# Designing an antibody Fv against a Proteus mirabilis fimbrial subunit

The target was a fimbrial subunit from Proteus mirabilis, or possibly one domain of it. Its site combined strands with neighboring loops and mixed hydrophobic, polar and charged side chains.

Target sequence: MTNELRFFFGKNVGINKVDGINYTESVNYTLVCDANLKGWDLGLSIIGPKTQFDEAALQTNIPDLGIHLTQDGKPFKLNERIAISPDSPPVIQAVPVKRPGSTLPEGAFEVSATLLAEYQ

Starting Fv: VH: EVQLQQSGAELVRPGALVKLSCKASGFTFTDHKIHWVKQRPEQGLELIGWIKPKRGKTIYDPKFQDKASITADTSSNTAYLQLSSLTSEDTAVYYCARKLIVDLDYWGQGTTLTVSS VL: DIKMTQSPSSMSASLGESVTITCKASRDIKNFLSWYQQKPWKSPKTLIYYAQFLEDGVPSRFSGSGSGQDYSLTISSLESDDTATYYCLQSLSELWTFGSGTKLELK

Folding the sequences together gives this model.
């Protein structure tokens, strides 16, 4: 079971406001599970390009800019599977982050990733 | 460090049975499917099947349904491939490999099986 | 079953050249495709996962592209270390399927 996630931020993101808190977005997703497999554990993962400075951040076309992902407030590392309950799916959030010490150019960006759910 | 350590080379006669092993370390064994892959020199890589060690579920390529039996022992973190009724067509290198998410990210070193009359 | 048609079966190229290897799936595999390099007497090694993402430690001269049924591995600026056999693998279905392999030799 897969869902494509797209993250789009407008052209005028304030680069001085990119601090890992500003511009946080909730990720909407739905898990559809077979009734016959009720009570089975699920694995949830996000597949996408990883930054060199944050293992939980999607690499954008801007080298020093990533999209940090959390699951219930904890880092959601890319290309790693977490165990979840389908009855209580985690809240996934996305927030822009920059490489420490860097200066970002202005501009809009877009990045996509795949959310994969699988029975364990 | 993730490792899949496979058992040593085997030389066996036709009609025999062999059990190959693949011992996992450096990761939680029950969180990953283990795939078994056959390689004859000129036929490339063929999937035999896989096992989910947590619940013991297996899936086999139909070509190996009556040839192979895949098992796992979660107490020793070891997957096994049993091959029966061996013929010269079973002469190959056999790999175990770990499923990460959408790929096989770690492979054992391979076990050479030679079936000789 | 999903069939993977890989081409060419073998090829020769010179150092510094760029080569492309293709895999065609019998149906849409939604980027569930990975590429492997295998050198003689060695286990396969992942190069590319999910059609386009580079495995850690793999040189950037390897790149993957494609979608749907058609996928490609491109190796730019060939080096002698690239002499190997390359395989694609679809991972959409429960039973994964390898391509037949491409043997790359340097002149």
């Amino acid at each position: 079971m897969t869902n494509e996630l797209r993250f789009f931020f407008g052209k005028n993101v304030g680069i001085n406001k990119v601090d890992g808190i500003n511009y946080t977005e909730s990720v909407n997703y739905t898990l559809v599970c077979d009734a016959n497999l009720k009570g089975w554990d699920l694995g949830l993962s996000i597949i996408g390009p990883k930054t060199q400075f944050d293992e939980a951040a999607l690499q954008t076309n801007i080298p020093d800019l990533g999209i940090h992902l959390t699951q219930d407030g904890k880092p959601f590392k890319l290309n790693e599977r977490i165990a979840i309950s389908p009855d209580s799916p985690p809240v996934i959030q996305a927030v822009p982050v920059k490489r420490p010490g860097s200066t970002l150019p202005e501009g809009a960006f877009e990045v996509s990733a795949t959310l994969l759910a699988e029975y364990q | 460090e993730v490792q899949l350590q496979q058992s040593g080379a085997e030389l066996v006669r036709p009609g025999a049975l062999v059990k190959l092993s693949c011992k996992a370390s450096g990761f939680t064994f029950t969180d990953h499917k283990i795939h078994w892959v056959k390689q004859r020199p000129e036929q490339g890589l063929e999937l035999i099947g896989w096992i989910k060690p947590k619940r013991g579920k297996t899936i086999y390529d139909p070509k190996f349904q009556d040839k192979a039996s895949i098992t796992a022992d979660t107490s020793s973190n070891t997957a096994y491939l049993q091959l029966s009724s061996l013929t010269s067509e079973d002469t190959a290198v056999y790999y175990c490999a770990r499923k990460l998410i959408v790929d096989l990210d770690y492979w054992g070193q391979g076990t050479t099986l030679t079936v000789s009359s | 079953d999903i069939k993977m048609t890989q081409s060419p079966s073998s090829m020769s190229a010179s150092l510094g050249e760029s080569v492309t290897i293709t895999c065609k799936a019998s149906r849409d595999i939604k980027n569930f495709l990975s590429w492997y390099q295998q050198k003689p007497w060695k286990s396969p090694k992942t190069l590319i996962y999910y059609a386009q993402f580079l495995e850690d430690g793999v040189p950037s001269r390897f790149s993957g592209s494609g979608s749907g049924q058609d996928y490609s591995l491109t190796i730019s600026s060939l080096e002698s270390d690239d002499t190997a056999t390359y395989y694609c693998l679809q991972s959409l279905s429960e039973l994964w399927t390898f391509g037949s392999g491409t043997k790359l030799e340097l002149k």

All structures here were computed, and every effect reflects a model's rating of the predicted interface rather than a measurement. Numbering runs sequentially along each chain. Binder residues carry VH or VL, and unlabeled residues belong to the target. Each trial was compared with the parent, the best design up to that point.

1. VL Y50W + VL D56Y changed CDR-L2, where VL Y50 had packed on I47 and hydrogen-bonded to T114, and VL D56 had formed a salt bridge with K50. The pair was expected to hurt. VL W50 kept only I47, while VL Y56 lay against the target's Q52, F53 and E55. VH K99 also lost its salt bridge with E118, suggesting that the disturbance spread across the interface.

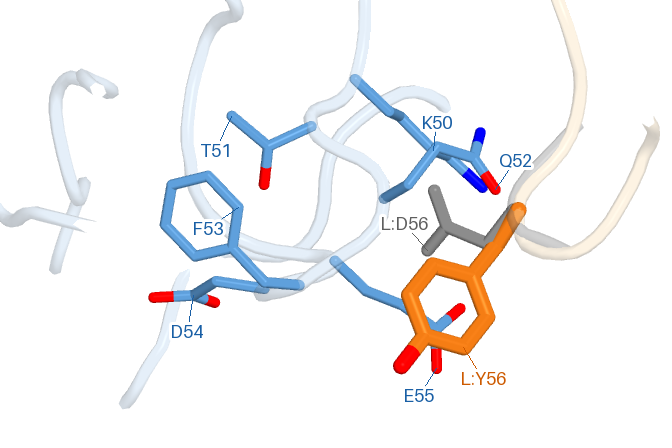
VL D56Y near target residues K50 to E55, with the old binder laid onto the new pose, the old side chain gray, the new one orange and the target's residues blue. Each close-up shows one of several predicted models, with close polar atoms joined by dashes; the text follows the consensus of the predictions, so the two can differ.

2. VH K52Q + VH K99W replaced two lysines. VH K52 in CDR-H2 had hydrogen-bonded to the backbone of Y119 and Q120, and VH K99 in CDR-H3 had paired with E118 while lying near the like-charged R81. These swaps were expected to hurt. The model could not place the Fv reliably, so losing the E118 pairing was only a possible cause.

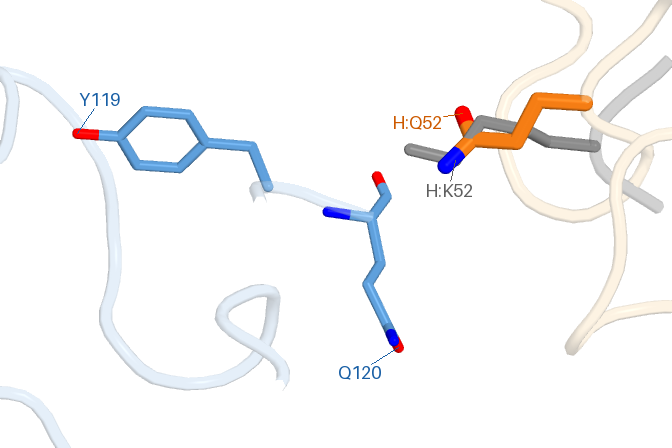
VH K52Q with target Y119 and Q120.

3. In VH I101Y + VL Y49I, the first swap altered a CDR-H3 residue nestled against S45, I47, N79 and E80. The second removed a framework tyrosine that hydrogen-bonded to N79. The combination was expected to hurt badly. No dependable pose emerged; crowding by the new ring or loss of the N79 bond could have been responsible.

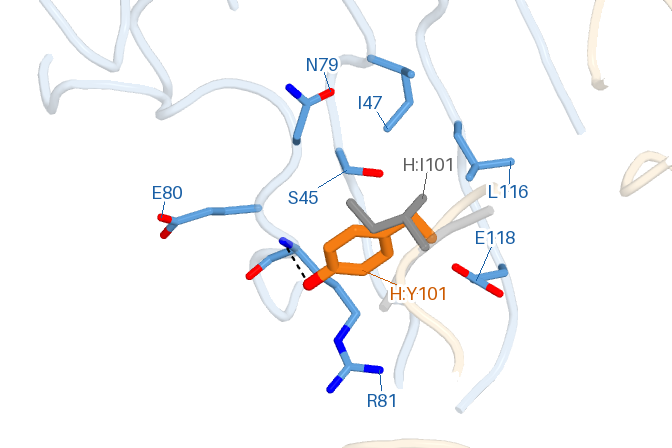
VH I101Y with target S45, I47, N79 and E80.

4. VH K52N + VH I101V shortened the side chains facing Y119 and Q120 and the patch around I47. This was expected to help, and the design became the parent. VH N52 retained a hydrogen bond to the Q120 backbone, VH V101 covered the same patch as isoleucine, and VH K57 now met W40. Smaller residues may have let the Fv sit more comfortably, though neither swap could be credited separately.

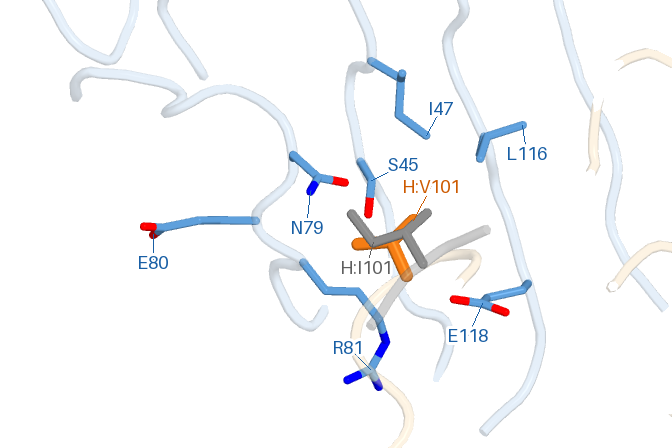
VH I101V with target S45, I47, N79 and E80.

5. Next came VH D31S + VH K57Y. VH D31 in CDR-H1 had bonded to R81 through its own backbone, and VH K57 in CDR-H2 had rested on W40. Little change was expected, so the parent stayed. Both contacts survived, plausibly because a backbone bond needs no particular side chain and tyrosine can also lie against tryptophan.

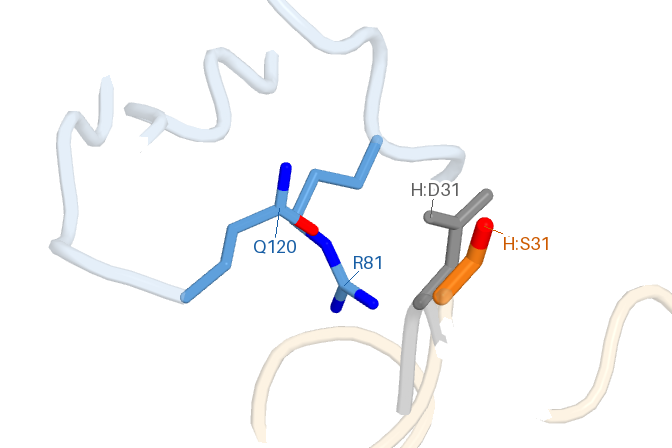
VH D31S with target R81 and Q120.

6. VH L100E + VH V101H altered adjacent CDR-H3 residues. The leucine had only grazed N79 and R81, whereas the valine sat on the I47 patch. Together they were expected to hurt severely. The pose became uncertain, perhaps because a charge and a polar ring were costly to bury there.

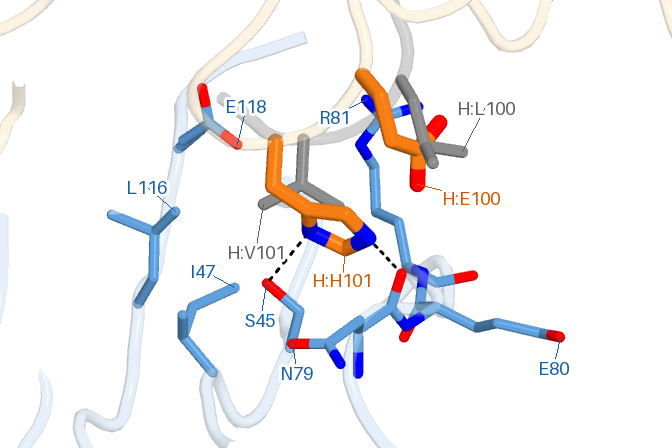
VH V101H + VH L100E with target S45, I47, N79, E80 and R81.

7. VH R55I + VL Y50Q removed a CDR-H2 arginine lying on W40 and the tyrosine spanning I47 and T114. The trial was expected to hurt. VH I55 merely brushed Q120, and VL Q50 reached I47 but not T114. New contacts from VL Y49 apparently could not compensate for the lost packing.

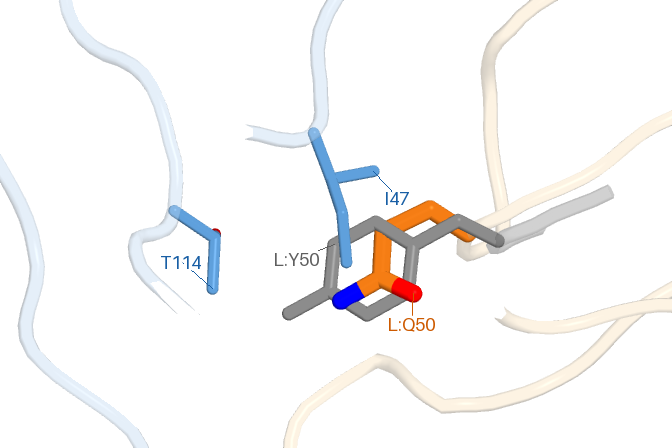
VL Y50Q with target I47 and T114.

8. VH K33I + VH L100G changed two loosely engaged residues, the CDR-H1 lysine skimming Y119 and Q120 and the leucine skimming N79 and R81. The pair was expected to help and was carried forward. VH I33 packed on Q120, VH G100 made no lasting contact, and VL Y49 regained its hydrogen bond to N79, although VH R55 left W40. Better packing, extra room in CDR-H3, or both might explain the gain.

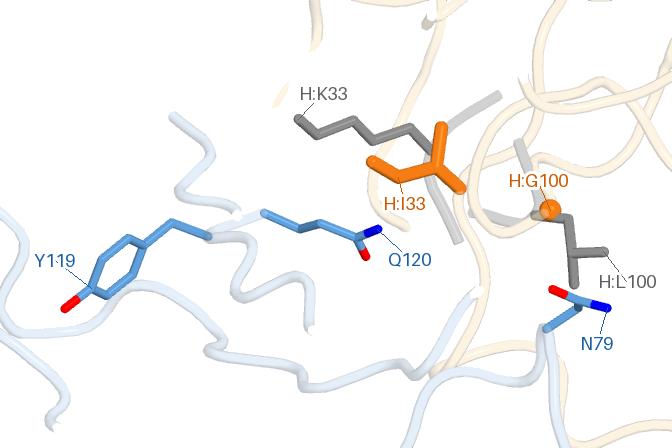
VH K33I + VH L100G with target N79, Y119 and Q120.

9. VH N52K + VL E94Y replaced an asparagine that by now only brushed D41 and Q120, and a CDR-L3 glutamate at the edge of W40. These changes were expected to hurt. VH K52 engaged Q120, but VH I33 lost its packing there, and VL Y94 found no steady partner. The longer lysine may have competed with its neighbor for Q120.

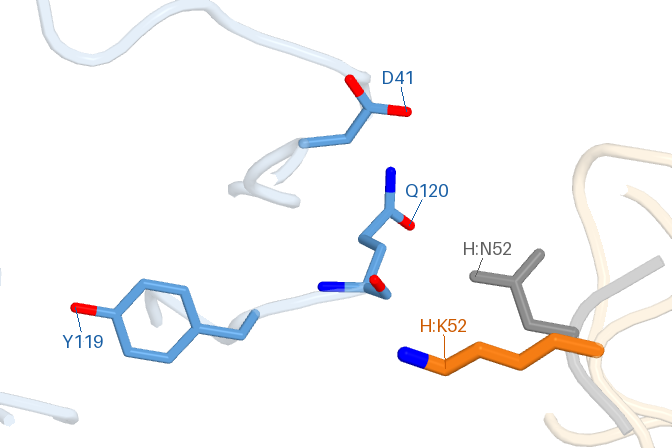
VH N52K with target D41, Y119 and Q120.

10. With VL K30R + VL Y50I, the residues changed were a CDR-L1 lysine paired with E4 and the tyrosine on I47 and T114. The result was expected to hurt. VL R30 preserved the salt bridge, while VL I50 touched only I47. That made lost coverage of T114 the likelier cause.

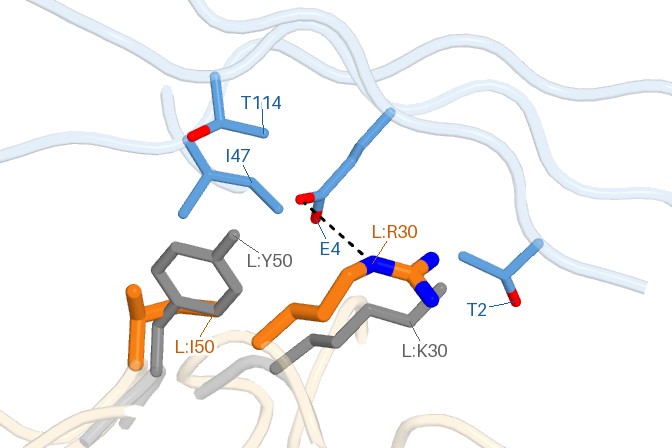
VL Y50I + VL K30R with target T2, E4, I47 and T114.

11. VH K57L + VL Y50N exchanged the lysine on W40 and that same tyrosine. The swaps were expected to hurt considerably. VH L57 still met W40, but VL N50 missed T114, VH I33 slipped off Q120, and VH K99 lay close to R81. Asparagine was probably too small to stand in for the ring, though that alone did not explain so large a drop.

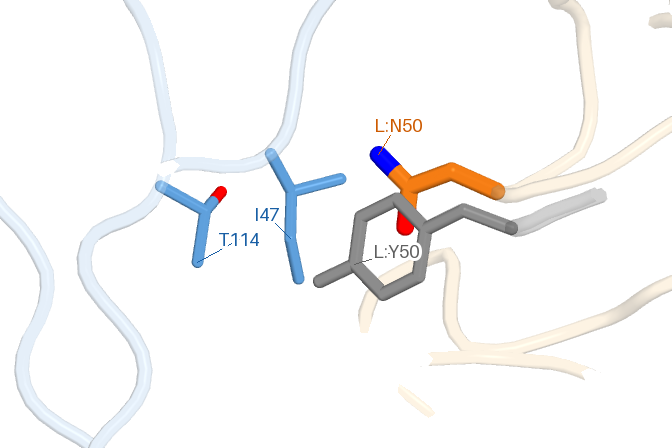
VL Y50N with target I47 and T114.

12. VH K57Q + VL F53R again changed the lysine on W40, along with a CDR-L2 phenylalanine covering G48 and P49. This was expected to hurt a great deal. VH Q57 scarcely reached W40, while VL R53 still lay on G48 and P49. A charge may suit that nonpolar loop surface poorly, but the contacts changed little for such a loss.

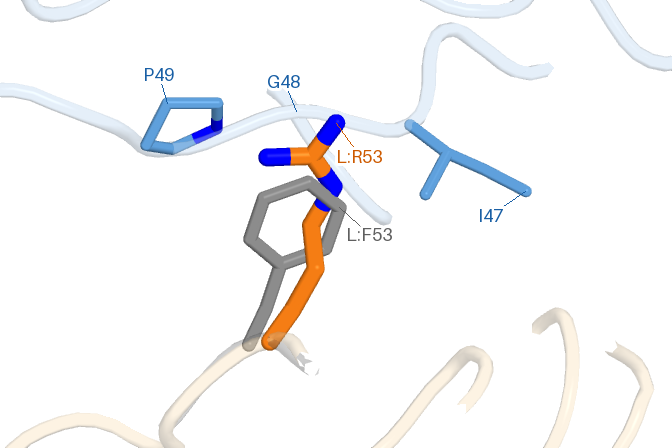
VL F53R with target I47, G48 and P49.

13. VH K54R + VL F53L swapped a CDR-H2 lysine in only faint contact with D41, and the phenylalanine on G48 and P49. The pair was expected to help, giving a new parent. VH R54 formed a salt bridge with D41, VH R55 packed on W40 and D41, and VH N52 bonded to the Q120 backbone. VL L53 preserved the nonpolar contact. Arginine's broad charged group may have steadied CDR-H2, although the leucine could also have contributed.

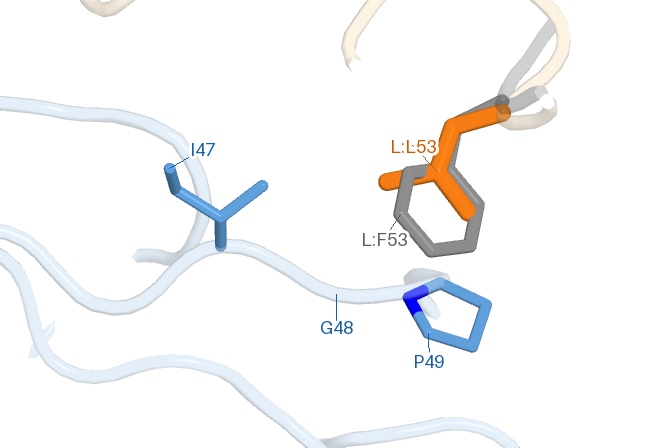
VL F53L with target I47, G48 and P49.

14. VH K99N + VH V101F replaced the partner of E118 and the valine on the I47 patch. Both together were expected to hurt sharply. No trustworthy pose was found. As with tyrosine and histidine, a ring at VH 101 may have been too bulky, but the missing positive charge was also a suspect.

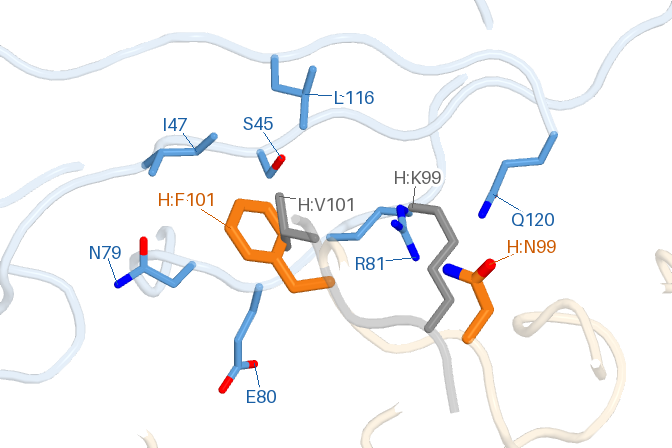
VH V101F + VH K99N with target S45, I47, N79, E80 and R81.

15. VH R54K + VH V101I restored the starting residues at the D41 salt bridge and the I47 patch. The reversal was expected to hurt. VH K54 still paired with D41 and VH I101 additionally touched R81, but VH R55 lost its hold on D41 and the Q120 backbone. Arginine and valine seemed to support a better overall fit.

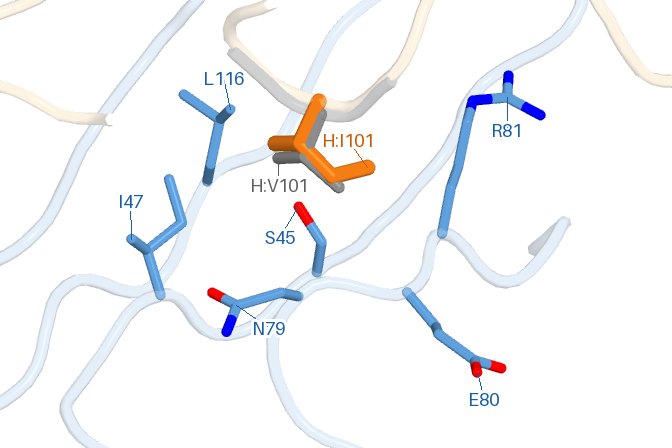
VH V101I with target S45, I47, N79, E80 and R81.

16. VL Y50W + VL D56E revisited the tyrosine packed on I47 and hydrogen-bonded to T114, and the aspartate paired with K50. No real difference was expected, and the parent was retained. VL W50 covered both I47 and T114 without the hydrogen bond, while VL E56 made no stable contact. Aromatic coverage therefore seemed more important than either polar interaction, and VL D56Y became the likelier culprit in trial 1.

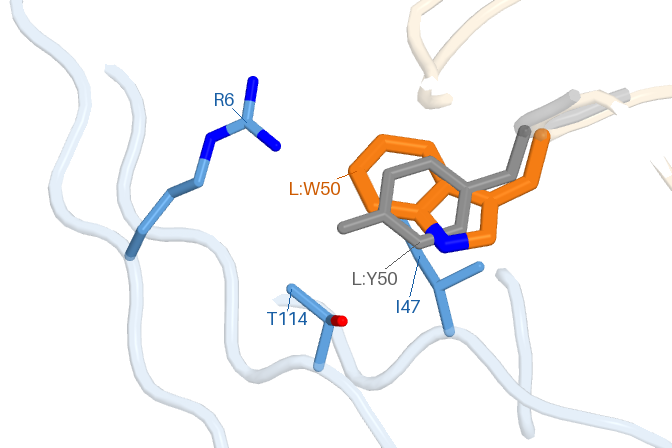
VL Y50W with target R6, I47 and T114.

17. VH I33T + VH R55I changed the isoleucine on Q120 and the arginine that packed on W40 and D41 and bonded to the Q120 backbone. This pairing was expected to hurt. VH T33 kept its contact, but VH I55 only skimmed the target, and VL K30 lost its salt bridge with E4. As in trial 7, isoleucine probably lacked arginine's reach.

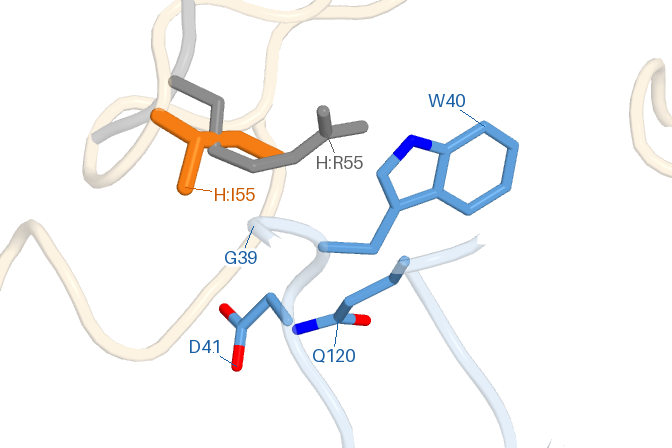
VH R55I with target G39, W40, D41 and Q120.

The best design overall came from trial 13 and carried VH K33I + VH K52N + VH K54R + VH L100G + VH I101V + VL F53L. Its interface was confidently modeled, and its predicted binding was far better than that of the starting Fv.

Final Fv: VH: EVQLQQSGAELVRPGALVKLSCKASGFTFTDHIIHWVKQRPEQGLELIGWINPRRGKTIYDPKFQDKASITADTSSNTAYLQLSSLTSEDTAVYYCARKGVVDLDYWGQGTTLTVSS VL: DIKMTQSPSSMSASLGESVTITCKASRDIKNFLSWYQQKPWKSPKTLIYYAQLLEDGVPSRFSGSGSGQDYSLTISSLESDDTATYYCLQSLSELWTFGSGTKLELK

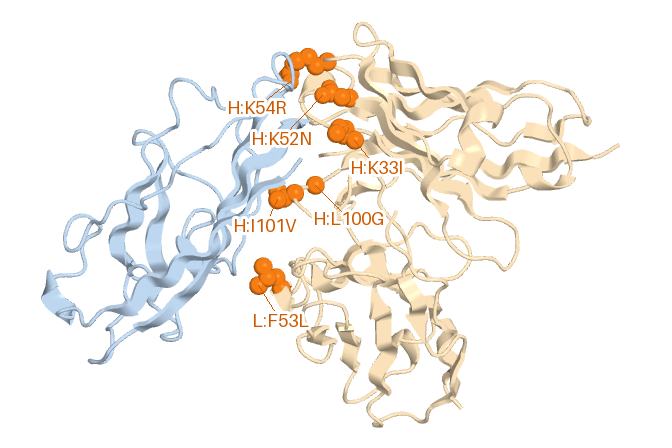
The final complex, with the target pale blue, the binder pale orange and the side chains that differ from the start as orange spheres.

The predictions favored a compact aliphatic residue at VH 101 against S45, I47, N79 and E80, with glycine beside it at VH 100. They favored an aromatic at VL 50 spanning I47 and T114, and a nonpolar residue at VL 53 over G48 and P49. Around W40, D41 and Q120, the preferred set was isoleucine at VH 33, asparagine at VH 52 and arginines at VH 54 and VH 55. The best design also kept VH K99 opposite E118, VL K30 opposite E4, VL Y49 on N79 and VL F32 on L116, while the salt bridge from VL D56 to K50 appeared dispensable.

The predictions argued against rings at VH 101, nonaromatic residues at VL 50, arginine at VL 53, isoleucine at VH 55, leucine or glutamine at VH 57, and removing the charge at VH 99. Because every trial paired two swaps, each of these preferences remains an inference.